# Fitting a minibinder to a VOC family protein

The surface covered by the binder lay on a VOC family protein from Actinomycetota. It comprised a largely nonpolar loop, a neighboring strand bearing a histidine, parts of two helices and a pair of arginines. A 91-residue minibinder faced this patch with its second and fourth helices.

Target sequence: MELRIVRHTTRFDAACRFYGDVLGWPVTREWPAGDGQGRGRIFGYGDTARVELIEHTRQAEVSGLFLSVEHPDVATLHDTFAAAGVPILRGLADQPWGHRNLAVHDPTGLEVVFFQPL

Starting binder sequence: MSREEAEELAREAVERIARGGAVETVLSELIELHARGDEEFFRALARRAERYLRRSRPSPEIRRDIRAVARALEMYGDSESARRVERALDA

None of these binders was made or assayed, so all structures and binding effects are predictions. Every substitution was in the binder, and each mutant was built on and compared with the baseline, the best design up to that point.

## 1. Glu32→Tyr, Arg71→Asn and Tyr76→Leu

Glu32 grazed target His105, and Arg71 brushed target Ala83 through Gly85. Tyr76 packed against target Val86, Pro87, Asp106 and Pro107 and hydrogen-bonded to the His105 backbone. The mutant ranked lower and could not be placed reliably on the target. Leucine lacks tyrosine's ring and hydroxyl, a plausible cause, though the substitutions were not separated.

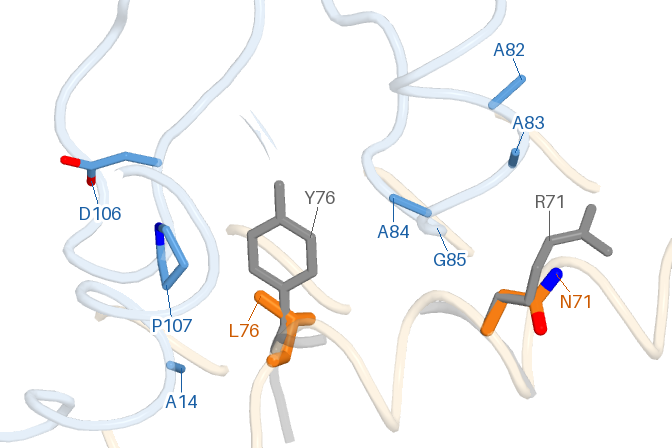
Tyr76→Leu and Arg71→Asn are overlaid on the earlier pose near target Ala84, Gly85, Asp106 and Pro107, with old side chains gray, new ones orange and target residues blue. The close-ups each come from a single predicted structure, whose polar contacts are dashed; the text goes by what most predictions agree on, which may be fewer bonds.

## 2. Gly37→Ala, Glu39→His and Met75→Ile

Gly37, in a loop, had no lasting target contact, and Glu39 in helix 3 skimmed target Arg11. Met75 lay against target Arg17, Phe18 and Val86. Computed binding went down, leaving the binding mode uncertain. Branched isoleucine may have fitted less well than flexible methionine, but either accompanying substitution could have contributed.

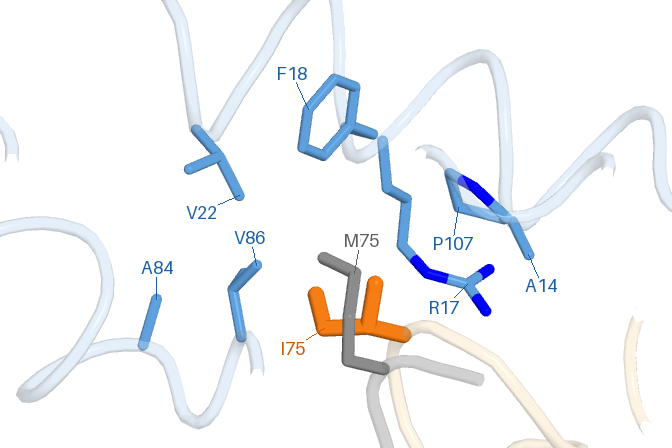
Met75→Ile is shown with target Arg17, Phe18, Val22 and Val86.

## 3. Glu74→Arg

Glu74, in helix 4, hydrogen-bonded through its backbone to target Arg17. The calculation disfavored this charge reversal and found no dependable pose. Since arginine has the same backbone groups, the side chain was the likely problem, perhaps because it brought positive charge near the target's arginine.

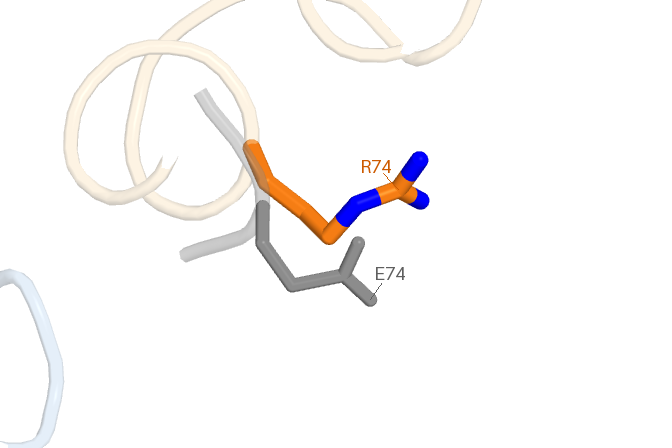
Glu74→Arg is shown with no target residue close enough to be drawn.

## 4. Gly21→Glu and Ile31→Glu

Gly21 sat in a loop without a steady partner on the target, while Ile31 in helix 2 rested on target Pro87 and His105. The pair gave a predicted loss. With no trustworthy model of the complex, contacts could not explain the result or assign it to either glutamate.

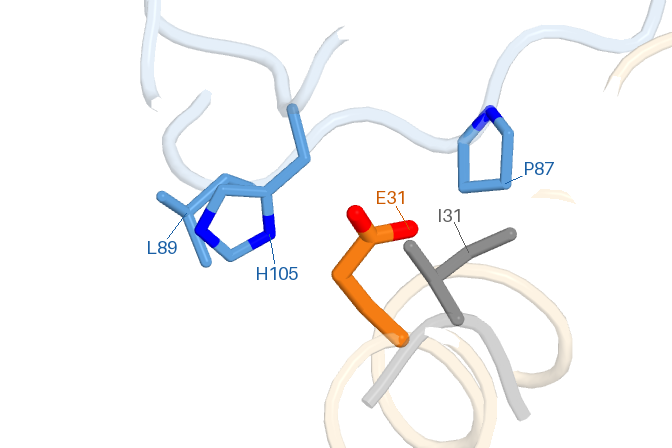
Ile31→Glu is shown beside target Pro87, Leu89 and His105.

## 5. Glu32→Asp, His34→Asn and Ala35→Phe

Along helix 2, Glu32 lightly touched target His105, His34 packed on and hydrogen-bonded to target Arg11, and Ala35 just reached target Gly109. This combination was predicted to be deleterious, and its placement was unresolved. Phenylalanine may have crowded the interface, while aspartate and asparagine tend to support helices poorly.

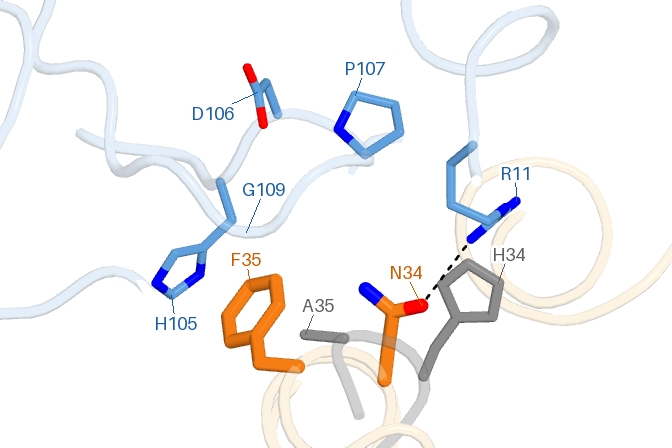
His34→Asn and Ala35→Phe are shown with target Arg11, His105 and Gly109.

## 6. Ser28→Gln, Ile31→Thr and Met75→Gln

Ser28 made no persistent contact. Ile31 covered target Pro87 and His105, and Met75 met target Arg17, Phe18 and Val86. The mutant ranked below the baseline, without a convincing docked arrangement. Making two packing side chains more polar at once may have cost too much nonpolar contact.

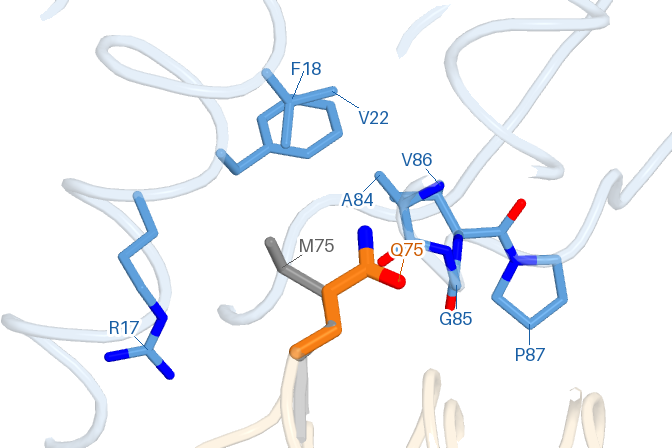
Met75→Gln is overlaid on the earlier pose near target Arg17, Phe18 and Val86.

## 7. Ile31→Glu, Leu33→Ile and Ala68→Ile

Ile31 leaned on target Pro87 and His105, whereas neither Leu33 nor Ala68 held a target contact. Computed binding went up, and this mutant became the baseline.

Glu31 kept the packing and added a hydrogen bond to target His105, as suits a side chain with a nonpolar stem and a polar tip. Ile33 made no steady contact, and Ile68 grazed target Ala82, Ala83 and Gly85. Binder Leu27 and Ala72 now packed on target Gly85, and binder Arg71 on target Ala84. Because Glu31 had also appeared in the lower-ranked mutant 4, any benefit from it seemed to depend on the accompanying substitutions.

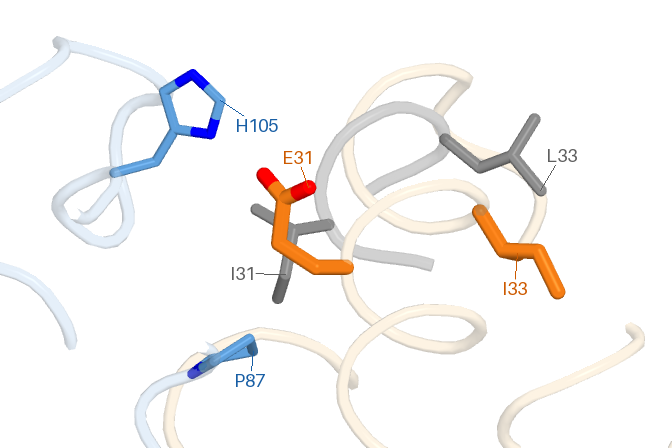
Ile31→Glu and Leu33→Ile are shown with target Pro87 and His105.

## 8. Gly21→Gln, Glu31→Leu and His34→Leu

Gly21 had no stable contact. Glu31 packed on target Pro87 and His105 and hydrogen-bonded to the latter, while His34 lay against target Arg11. A large predicted loss followed, and no reliable complex emerged. Leucine at position 31 could not supply glutamate's hydrogen bond, which offered one possible explanation.

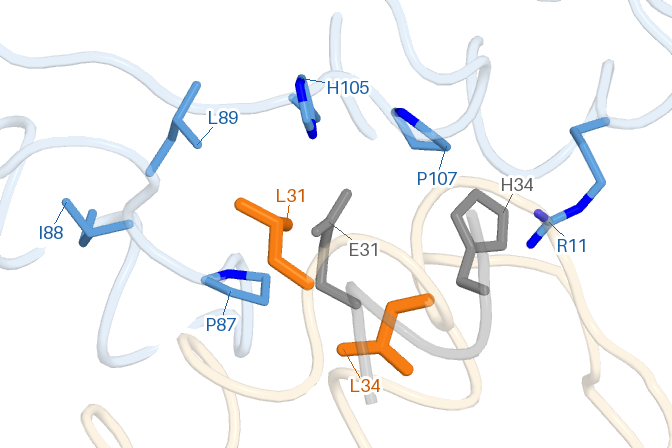
Glu31→Leu and His34→Leu are shown near target Arg11, Pro87 and His105.

## 9. His34→Leu

Here the only substitution was at His34, which packed against target Arg11. The mutant ranked far higher and replaced the baseline.

Leu34 packed on target Pro87 instead, probably because a nonpolar side chain suited the proline ring. Binder Ser28 gained a hydrogen bond to the backbone of target Ile88, and Glu31 extended its packing to target Ile88 and Leu89, although Leu27 left target Gly85. The result suggested that the loss in mutant 8 had involved Gln21, Leu31 or both.

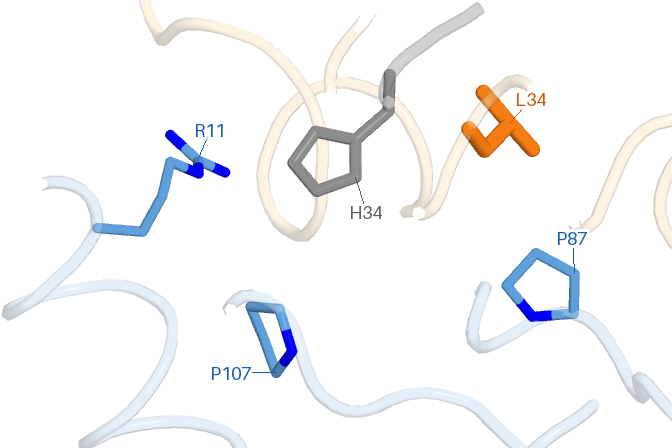
His34→Leu is shown with target Arg11, Pro87 and Pro107.

## 10. Leu34→Trp and Gly77→Gln

Leu34 rested on target Pro87, and the backbone of Gly77 hydrogen-bonded to target Arg11. The calculation strongly disfavored the pair.

Trp34 still met the proline, but Gln77 lost the hydrogen bond and only brushed target Arg17. Binder Met75 also lost its backbone bond to target Arg11, while Glu31 and Glu32 came off target Ile88 and Leu89, respectively. Added bulk at either position may have displaced the binder.

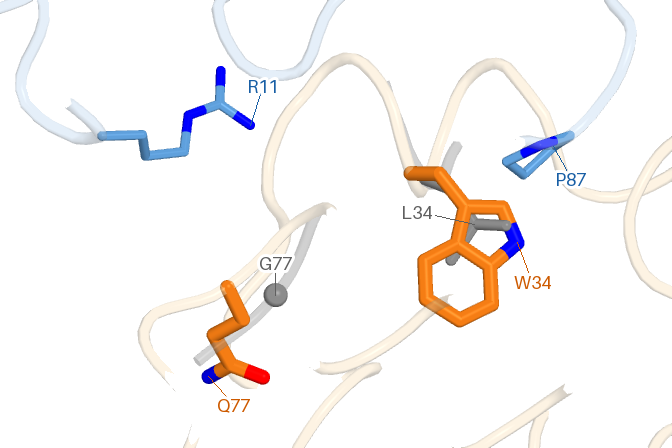
Leu34→Trp and Gly77→Gln are shown with target Arg11 and Pro87.

## 11. Glu24→Asn, Leu27→Ile and Glu74→Asp

Glu24 packed on target Ala82 and Leu27 on target Pro87. Glu74 engaged target Arg17 through packing, a salt bridge and a backbone hydrogen bond. Computed binding fell sharply.

Asn24 and Ile27 kept their partners, and Asp74 retained both polar interactions but lost the packing. Elsewhere, Glu31 lost target Ile88 and its bond to the His105 backbone, and Glu32 lost target Leu89. These modest substitutions apparently disturbed the seating of helix 2.

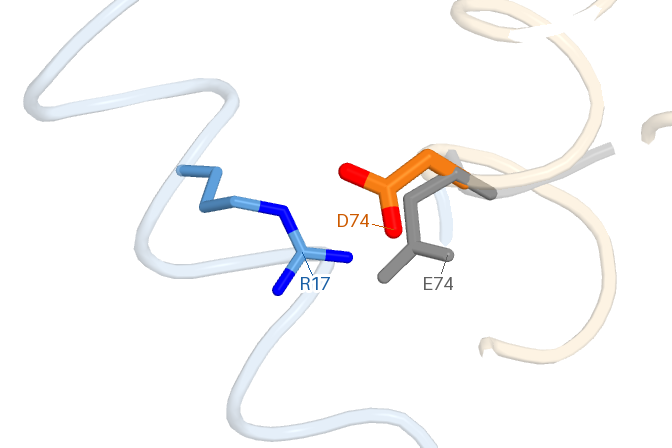
Glu74→Asp is shown beside target Arg17.

## 12. Glu24→Phe and Gly77→Ile

Glu24 lay against target Ala82, while Gly77 made its backbone hydrogen bond to target Arg11. The mutant ranked far lower.

Phe24 preserved the alanine contact, but Ile77 merely grazed the arginine, and binder Tyr76 no longer packed on target Asp106. As in mutant 10, a side chain at position 77 may have obstructed the backbone's approach, though Phe24 could not be cleared.

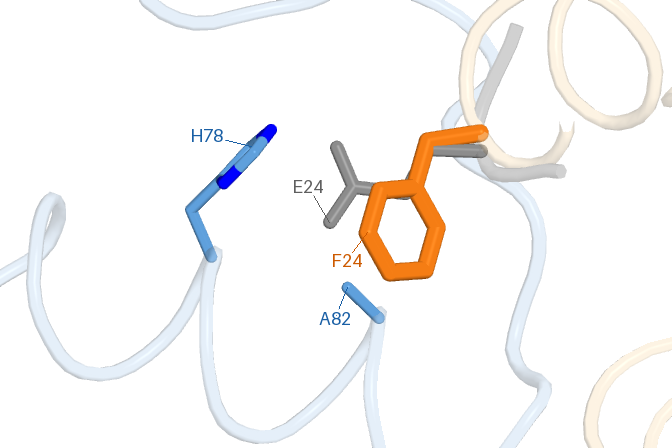
Glu24→Phe is shown near target His78 and Ala82.

## 13. Glu31→Ile and Gly77→Tyr

Glu31 packed on target Pro87, Ile88, Leu89 and His105, hydrogen-bonding to both the side chain and backbone of the histidine. Gly77 was bonded to target Arg11. Together the substitutions were predicted to be highly deleterious.

Ile31 retained only target Pro87 and Leu89, and Tyr77 found no steady partner. Binder Glu32 lost target Leu89, Met75 its bond to target Arg11, and Tyr76 its packing on target Val86. Losing polar anchors on both helices probably accounted for the drop.

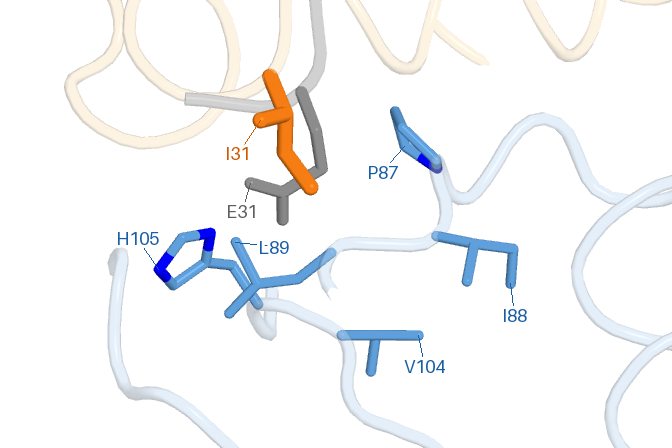
Glu31→Ile is shown with target Pro87, Ile88, Leu89 and His105.

## 14. Arg71→Tyr, Glu74→Tyr and Tyr76→Ser

Arg71 hydrogen-bonded to the backbone of target Ala83 and packed on Ala84, and Glu74 paired with target Arg17. Tyr76 spanned target Val86, Pro87, Asp106 and Pro107, with hydrogen bonds to target Arg11 and His105. The predicted loss was large, and the pose became uncertain. Serine probably left the ring's space unfilled, but much of helix 4's binding face had changed at once.

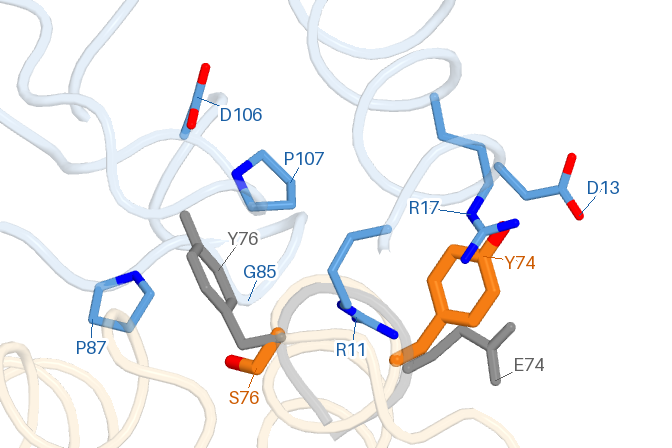
Tyr76→Ser and Glu74→Tyr are overlaid on the earlier pose near target Arg17, Pro87, Asp106 and Pro107.

## 15. Ser28→His and Glu31→Asp

Ser28 hydrogen-bonded to the backbone of target Ile88. Glu31 lay along target Pro87 through Leu89 and bonded to His105. Computed binding went down.

His28 kept the hydrogen bond and added packing on target Leu89. Asp31 kept target Pro87 and the bond to the His105 side chain, but lost glutamate's other contacts. Binder Leu27 regained target Gly85, while Glu32 lost target Leu89 and Tyr76 lost target Asp106. Aspartate seemed too short to do glutamate's whole job despite carrying the same charge.

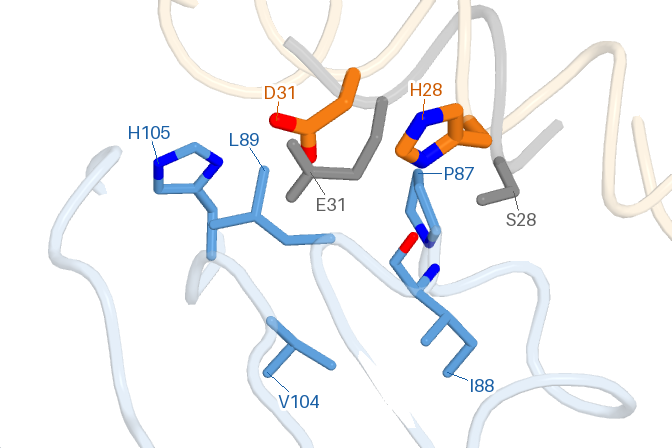
Glu31→Asp and Ser28→His are shown with target Pro87, Ile88, Leu89 and His105.

## 16. Gly21→Glu and Leu34→Met

Gly21 lacked a regular target partner, and Leu34 sat on target Pro87. The calculation favored this mutant, making it the new baseline.

Met34 packed on the same proline, and Glu21 made no steady contact, so the contacts did not explain the gain. Flexible methionine may have fitted the ring more comfortably, but its effect was not isolated. Glu21, also present in mutant 4, appeared at least tolerable in this setting.

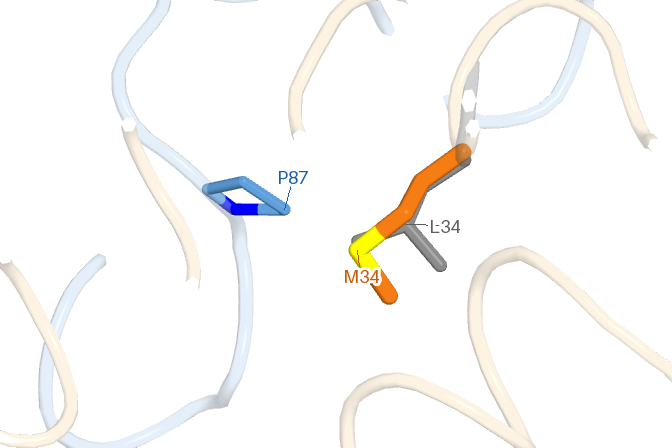
Leu34→Met is shown beside target Pro87.

## 17. Glu31→Ser, Ile68→Ala and Tyr76→Trp

Glu31 bridged target Pro87 through Leu89 and His105, and Ile68 skimmed target Ala82, Ala83 and Gly85. Tyr76 packed on target Val86, Pro87, Asp106 and Pro107 and bonded to the His105 backbone. The mutant ranked far below the baseline.

Ser31 kept only a hydrogen bond to target His105, and Ala68 had no lasting contact. Trp76 gained packing on target His105 and a backbone bond to Arg11, but gave up Val86 and the His105 backbone bond. Binder Glu32 shifted from target Leu89 to His105 and Met75 gained target Val86, while Met34 and Ala72 lost their packing. The new contacts apparently did not compensate for those removed.

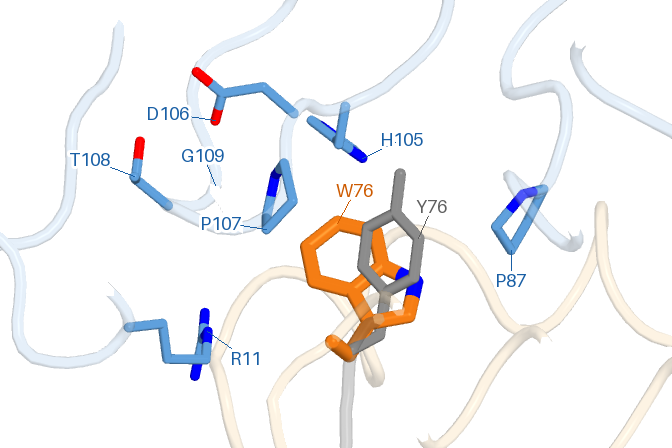
Tyr76→Trp is shown with target Arg11, Pro87, His105, Asp106 and Pro107.

## 18. Glu24→Arg and Glu74→Asn

Glu24 made glancing contact with target Ala82, and Glu74 formed a salt bridge and a backbone hydrogen bond with target Arg17. The pair was predicted to be about neutral, so the baseline stayed.

Arg24 packed on target His78 and Ala82. Asn74 kept the backbone bond without the salt bridge, and Tyr76 lost target Asp106. Either the salt bridge contributed little or Arg24 offset its loss.

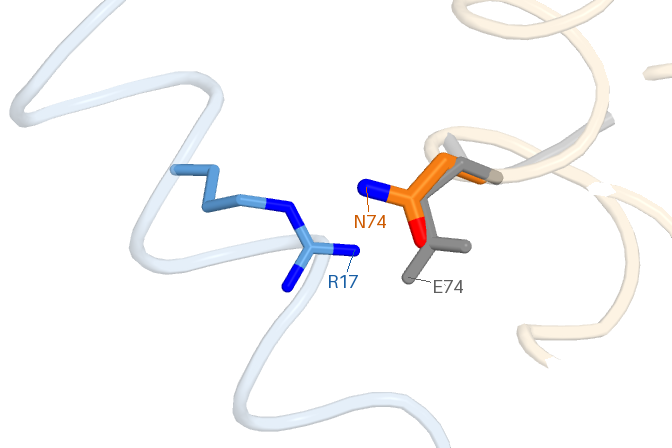
Glu74→Asn is shown beside target Arg17.

## 19. Leu27→Ile, Glu31→Lys and Arg71→Glu

Leu27 just reached target Pro87, Glu31 joined that loop to target His105, and Arg71 contacted target Ala83 and Ala84. Computed binding dropped steeply.

Ile27 packed on target Gly85 and Pro87, but Lys31 retained only target Leu89, which Glu32 no longer packed against. Glu71 kept target Ala84 and lost the bond to the Ala83 backbone. Both charge reversals removed hydrogen bonds and probably hurt: lysine cannot accept them as glutamate does, and glutamate cannot donate them as arginine does.

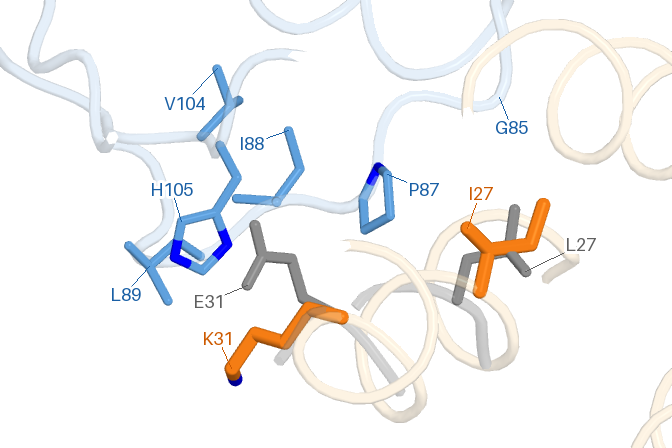
Glu31→Lys and Leu27→Ile are shown with target Gly85, Pro87, Leu89 and His105.

## The resulting design and the target's preferences

Mutant 16 was the best overall, ranking far above the start with a confidently predicted interface. It carried Gly21→Glu, Ile31→Glu, Leu33→Ile, His34→Met (by way of leucine) and Ala68→Ile.

Final binder sequence: MSREEAEELAREAVERIARGEAVETVLSELEEIMARGDEEFFRALARRAERYLRRSRPSPEIRRDIRIVARALEMYGDSESARRVERALDA

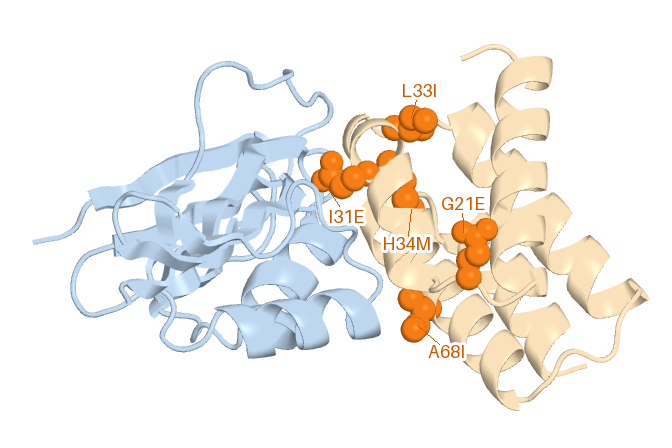
The whole final complex is shown with the target pale blue, the binder pale orange and side chains that differ from the start as orange spheres.

On helix 2, the predictions favored a moderately sized nonpolar side chain, leucine or methionine, at position 34 against target Pro87. This was the only position where a gain was traced to a single substitution. Once in the baseline, Glu31 was favored too, lying along target Pro87 through Leu89 while hydrogen-bonding to His105. Mutants with shorter, nonpolar or positive replacements ranked lower, though all carried other substitutions. Ser28, Glu32 and Ala35 supported this contact region.

On helix 4, the predictions favored keeping Tyr76, with its ring against target Val86, Pro87, Asp106 and Pro107 and its hydrogen bond to the His105 backbone. They also favored Gly77, whose backbone bonded to target Arg11 alongside that of Met75, and a hydrogen-bond donor such as Arg71 facing the backbone of target Ala83. These preferences likewise rested on combined substitutions. The salt bridge from position 74 to target Arg17 appeared replaceable, but arginine at 74 was disfavored. The calculations also argued against bulk at position 77 and against giving up the hydrogen bonds to target His105.